# Tuning a nanobody against a four-helix bundle

The target is a four-helix bundle protein from Phycisphaerae, possibly one domain of a larger protein: MAVIRTYRDLIAWQKGMKLSKAIYIATQSMPREEQFGLTSQMRRAAVSIPSNIAEGYALESKKAYLKHLRISRGSLAELQTQWELVTVELELIPFDRAILALLEEEDRILQGLIRAVRASRSKR

The starting binder is a nanobody (VHH): QVQLVESGGGLVQPGGSLRLSCAASGFIYLDIFMSWVRQAPGEGFEWVSSILLKFLIFDGDSAKGRFTTSRDDAKNTLYLQMSNLQPEDTGVYYCATGESPSDIGSFDSWGQGTQVTVSS

Predicted structure:
């Protein structure tokens, strides 16, 4: 029957939540001295992605949605940088192709949404 | 796999109005485009409009100022409210889903269409 739709029905949000979970799990093996450093920073960046998608959706305007999608994209870029730093440059945790795939997938989704939203008009 | 069924077409006089519906069976994510496309007799497909979420609308030239696209996500239904219809609006109207607006070749699910005829 009729079901109330929420940000939970957004692919971008679902993938962002899955990515956030994967980052929390992967950062469990970070050195303890990074607890308030890179571990904290990566988890904050990861959580910011689905959080801003949900916020932008909930505000029900083109301007607000676009603004929050861009914040999510920025947090994703930050997280991608930190992931490369800890897995490739510092070798603090092992490289994980599944996490890389989640990062790349979220990036493609956010880029596509931002491009589409910029090209649209608001429903009156 | 989603199935799309259009309805609401018919015969209307010039200047008249029609409301087309597209009922979708199956789940459609909110960030997937739903689109209207039409085909006049003897012509190719023309993109009419797309909607993403319930408030981001993309209009083709033929829809500008006359057609309103909306989406009832609870009923999984896409609507096209057409006004001031003219004979050149005659054709079969289809709904489709895809990952982009306007790019008809990229649409992945199509309905069977509903006939709109505008004549005196």

Residues are numbered sequentially along each chain, not by an antibody scheme, and mutations always refer to the binder. CDR1 lies against the target's N-terminal segment, around D9 to Q14. CDR2 follows the target's last helix and tail, from A116 onward, and also reaches its Y57 to Y65 region. All structures and outcomes here are computed predictions, untested at the bench.

## Design 1

D31->T + K54->H + I57->Q gives lower predicted affinity than the start, which remains the running best. In CDR1, D31 hydrogen-bonds to the backbone of target I11 and A12. In CDR2, I57 rests against target R121 and K123, while K54 only grazes K123. The variant cannot be placed reliably, and no single mutation can be blamed.

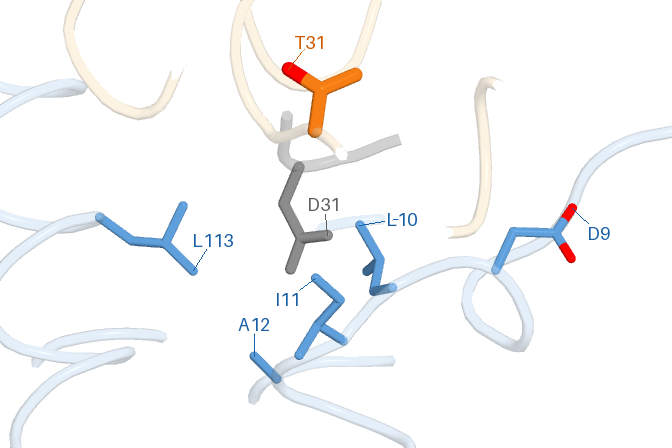
D31->T near target I11 and A12, overlaid on the earlier pose, with the old side chain gray, the new one orange and target residues blue. Each close-up shows one of several predicted models, with close polar atoms joined by dashes; the text follows the consensus of the predictions, so the two can differ.

## Design 2

L56->P lowers predicted affinity and is dropped. This CDR2 leucine nestles among target K62, V117 and S120, and with proline the pose becomes uncertain. Proline has less reach and restricts the backbone, which may disturb the neighboring residues' hydrogen bonds to the target's tail.

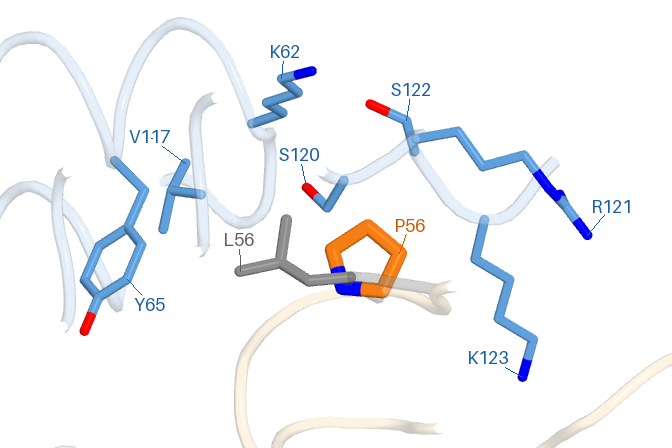
L56->P overlaid on the earlier pose, near target K62, V117 and S120.

## Design 3

With D31->Y alone, predicted affinity is lower and no dependable pose emerges, so the start stays. Target I11 and A12 begin a helix, where exposed backbone NH groups welcome a small, negatively charged acceptor. A bulky, neutral tyrosine probably cannot cap the helix as aspartate does.

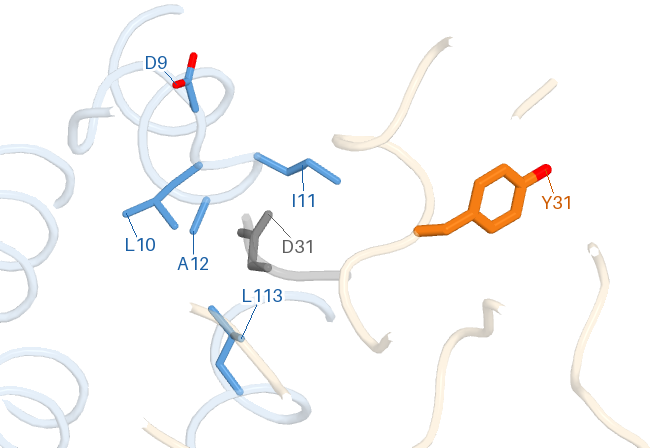
D31->Y overlaid on the earlier pose, beside target L10, I11, A12 and L113.

## Design 4

F55->W raises predicted affinity and becomes the running best. In CDR2, phenylalanine touches target S61 and makes a backbone hydrogen bond with K123. Tryptophan keeps both and also reaches target K62 and Y65, so its broader ring plausibly improves packing. Elsewhere, binder T69 gains a hydrogen bond to target K123, and binder D73 and E99 form salt bridges with target R5 and R108, respectively.

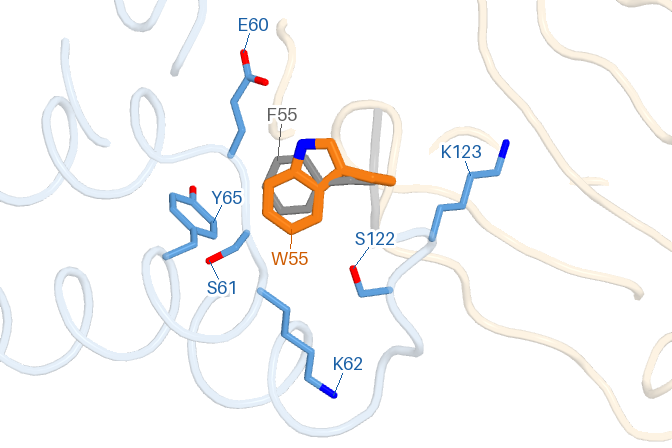
F55->W with target S61, K62, Y65 and K123.

## Design 5

Predicted affinity is lower for I28->L + L52->F, and neither is kept. I28 in CDR1 hydrogen-bonds to target R5 through its backbone, and L52 in CDR2 just brushes target L113. Both mutations preserve hydrophobicity while changing shape, but the modelled complex is too uncertain to show which matters.

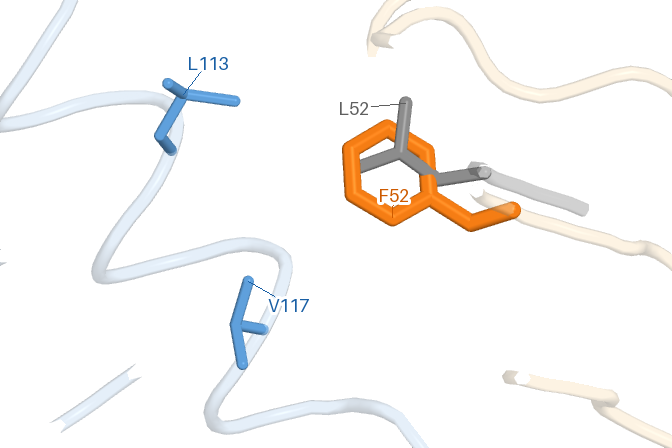
L52->F near target L113 and V117.

## Design 6

I57->F has higher predicted affinity and joins W55 in the running best. Like isoleucine, phenylalanine lies against target R121 and K123 and shares a backbone hydrogen bond with R121. A ring may suit the long stems of these basic side chains, but the contacts do not explain the gain: the partners are unchanged, and binder T69 loses its hydrogen bond.

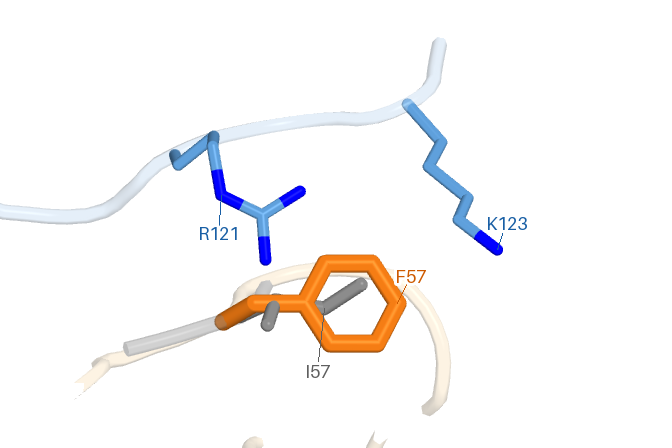
I57->F beside target R121 and K123.

## Design 7

F27->L + L56->R + F58->W is set aside with much lower predicted affinity. Binder F27 ordinarily touches target D9, and F58 covers target A116 and S120. The variant has no trustworthy pose. Arginine at 56 could be repelled by target K62, and tryptophan could crowd the helix, though neither idea is tested separately.

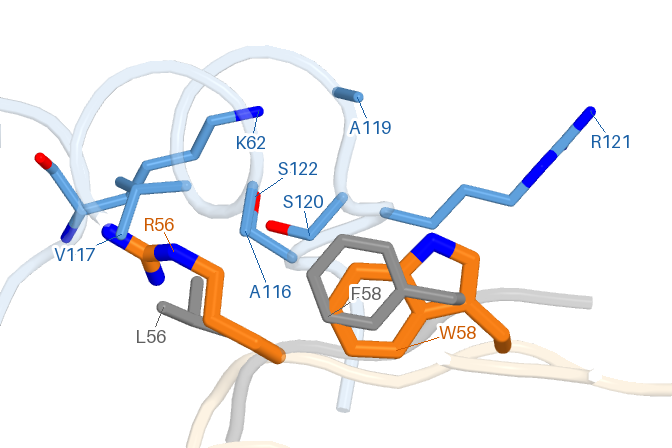
L56->R + F58->W near target K62, A116, V117 and S120.

## Design 8

Y29->P + K54->D brings higher predicted affinity, making it the running best. Proline keeps tyrosine's contact with target I11 but gives up its packing and hydrogen bond with Q14. K54 has no steady partner, whereas aspartate forms a salt bridge with target R124. Binder L30 also picks up target L10, and W55 leaves target Y65. The charge reversal beside a basic tail is an appealing explanation, but the credit belongs to the pair.

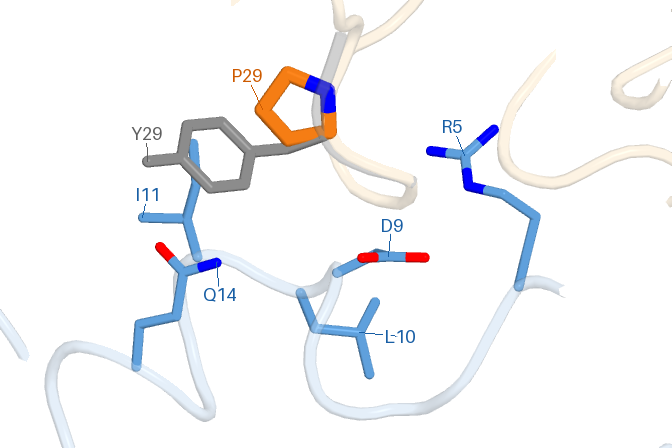
Y29->P near target I11 and Q14.

## Design 9

Predicted affinity is far lower after F33->L + L56->E + F57->W, so design 8 stays. The mutations remove the CDR1 ring that rests on target A116, put a charge against target V117 and enlarge the ring beside target R121. The pose is unresolved, but an acid seems less suited to the partly nonpolar pocket around 56 than to position 54.

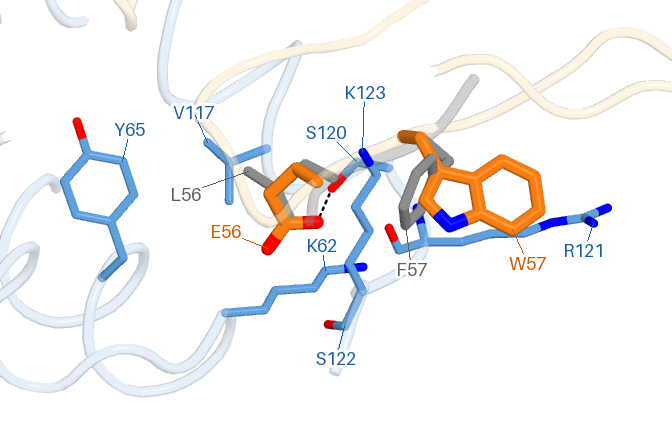
L56->E + F57->W near target K62, V117, R121 and K123.

## Design 10

D31->V + F33->V lowers predicted affinity sharply and is discarded. Valine's side chain cannot accept the hydrogen bonds that D31 receives from the target backbone, and at 33 it has less reach toward target A116. Either loss could contribute, and there is no reliable pose to distinguish them.

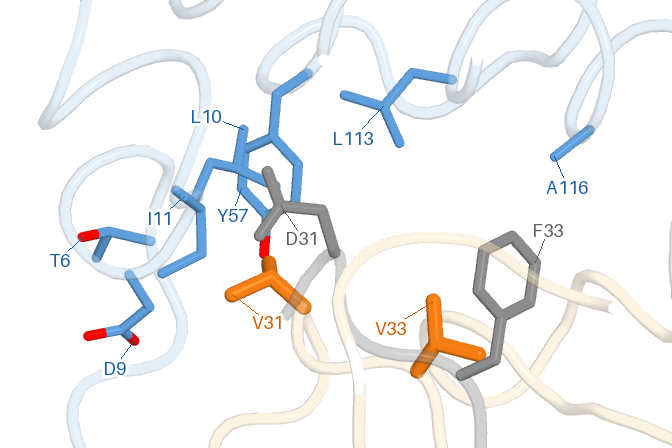
D31->V + F33->V near target L10, I11, L113 and A116.

## Design 11

For D54->S + W55->F + F57->V, predicted affinity is much lower, leaving design 8 as the running best. Serine loses the salt bridge to target R124 and finds no steady replacement. F55 keeps target S61 and gains E60, but lets go of K62 and R124. V57 still touches target K123 but no longer packs against R121. The backbone hydrogen bonds at 55 and 57 survive, suggesting that they are not enough by themselves.

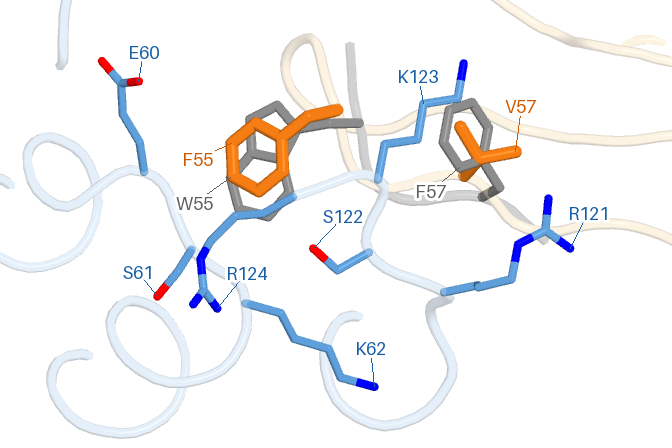
W55->F + F57->V with target E60, S61, K62 and R121 to R124.

## Design 12

P29->Y + W55->F + F57->V gives higher predicted affinity and takes over as the running best. Y29 regains its packing and hydrogen bond with target Q14, while F55 and V57 keep all the partners of the larger residues they replace. Binder L52 settles against target L113, and T69 and D73 gain hydrogen bonds. Binder R71 moves away from the like-charged target R5, although binder I32 loses target I11.

Design 11 has the same F55 and V57, so the difference lies in having Y29 and D54 rather than P29 and S54. One possibility is that the D54 salt bridge holds the target's tail where smaller side chains can still pack against it.

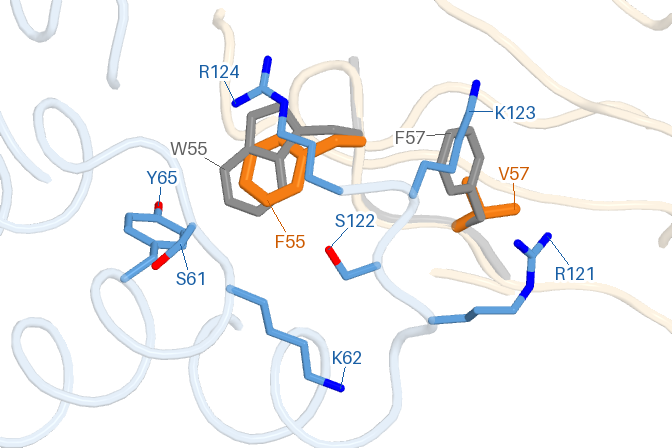
W55->F + F57->V with target S61, K62 and R121 to R124.

## Design 13

I28->S + D31->S yields far lower predicted affinity and is not carried forward. Serine could in principle keep the backbone bond from position 28 to target R5, but it removes hydrophobic bulk from CDR1. At 31 it lacks aspartate's charge for capping the target helix. The variant's placement is too doubtful to confirm either effect.

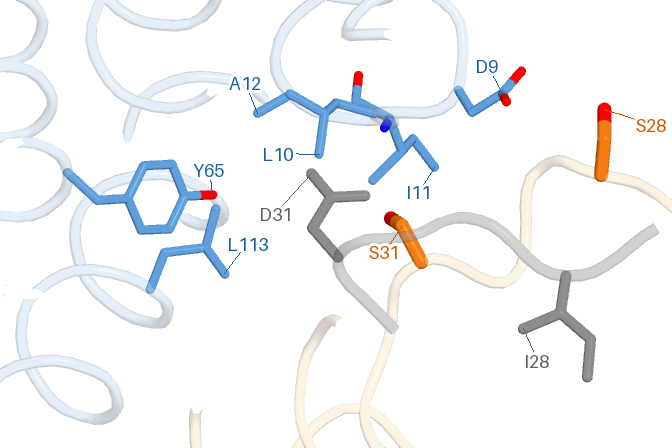
D31->S + I28->S overlaid on the earlier pose, near target D9 to A12 and L113.

## Design 14

Predicted affinity is much lower with L52->R + F55->Y, and design 12 stands. Arginine brings a charge where leucine meets the nonpolar target L113, and tyrosine adds a hydroxyl to the ring beside target K62 and R124. Burying the charge may be costly, but without a credible pose or separate variants the cause stays open.

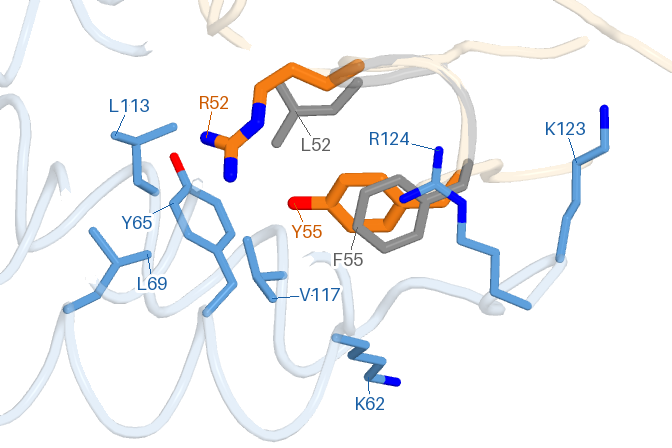
F55->Y + L52->R overlaid on the earlier pose, near target K62, L113, V117 and R124.

## Design 15

F55->M leaves predicted affinity far lower and is rejected. Methionine keeps target S61 and the backbone bond to K123, but loses K62 and R124. The salt bridge from binder D54 and the hydrogen bond from binder T69 also disappear. A flat, rigid ring seems to organize this corner in a way that a flexible chain does not.

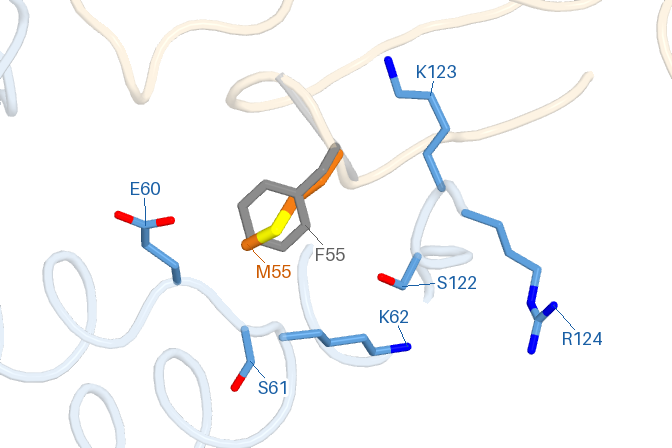
F55->M with target S61, K62, K123 and R124.

## Design 16

With Y29->F + D54->P + F58->Y, predicted affinity is again much lower, and the running best is unchanged. The mutations remove the hydroxyl available to target Q14 and the acid that pairs with target R124, and add a polar group near target A116 and S120. No clear pose remains to separate these effects.

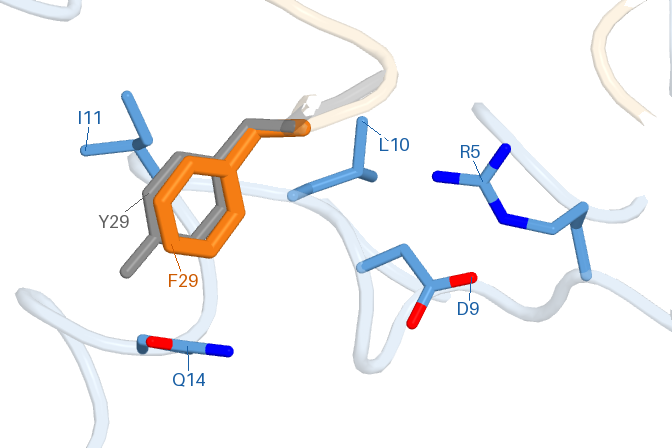
Y29->F near target I11 and Q14.

## Design 17

Y29->Q + D31->E + D59->E is dropped for far lower predicted affinity. Glutamine removes the ring against target I11 and Q14. Both acids keep their charge but grow longer, which may misalign the helix cap at 31 or the salt bridge from CDR2's D59 to target R121. With the pose uncertain, these remain inferences.

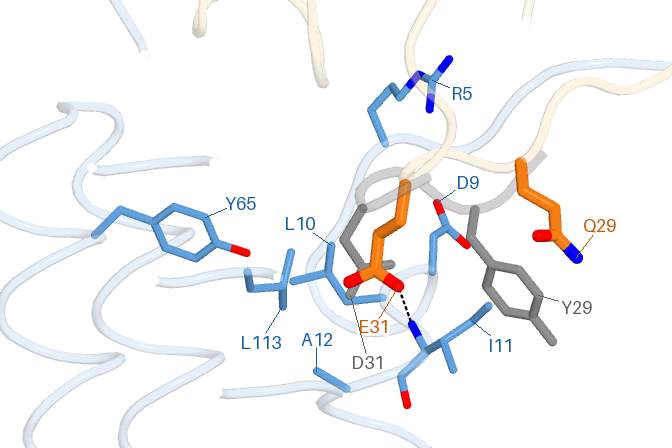
D31->E + Y29->Q overlaid on the earlier pose, near target D9 to A12.

## What the target wants

The overall best is design 12: QVQLVESGGGLVQPGGSLRLSCAASGFIYLDIFMSWVRQAPGEGFEWVSSILLDFLVFDGDSAKGRFTTSRDDAKNTLYLQMSNLQPEDTGVYYCATGESPSDIGSFDSWGQGTQVTVSS

Its modelled interface is confident and its predicted affinity is far higher than the start's, although its only net mutations are K54->D + I57->V.

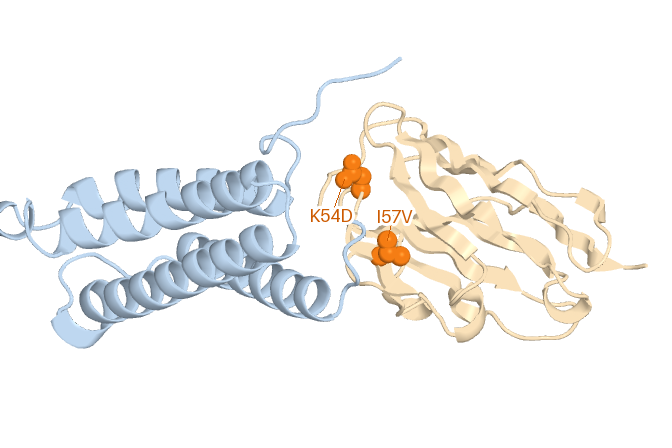
The final complex, with the target pale blue, the binder pale orange and the side chains that differ from the start as orange spheres.

In CDR1, the predictions favor aspartate at 31, capping the target helix at I11 and A12. Every design that replaces it fares worse, though only tyrosine is tried alone. Around it, F27, L30 and F33 supply packing. Y29 reaches target Q14, although proline there also appears in an improved design.

In CDR2, the predictions favor acids at 54 and 59, facing target R124 and R121, with hydrophobic residues between them. Position 55 suits phenylalanine or tryptophan rather than methionine. Position 57 accepts isoleucine, phenylalanine or valine, depending on the rest of the design, and the backbones of both positions hydrogen-bond to the target's tail. L52, L56 and F58 cover the target's last helix, while L53 rests on target Y57 and Y65.

The predictions argue against proline at 56 and, less directly, against charges at 52 or 56 and loss of the acid at 54, since those mutations appear only in combinations.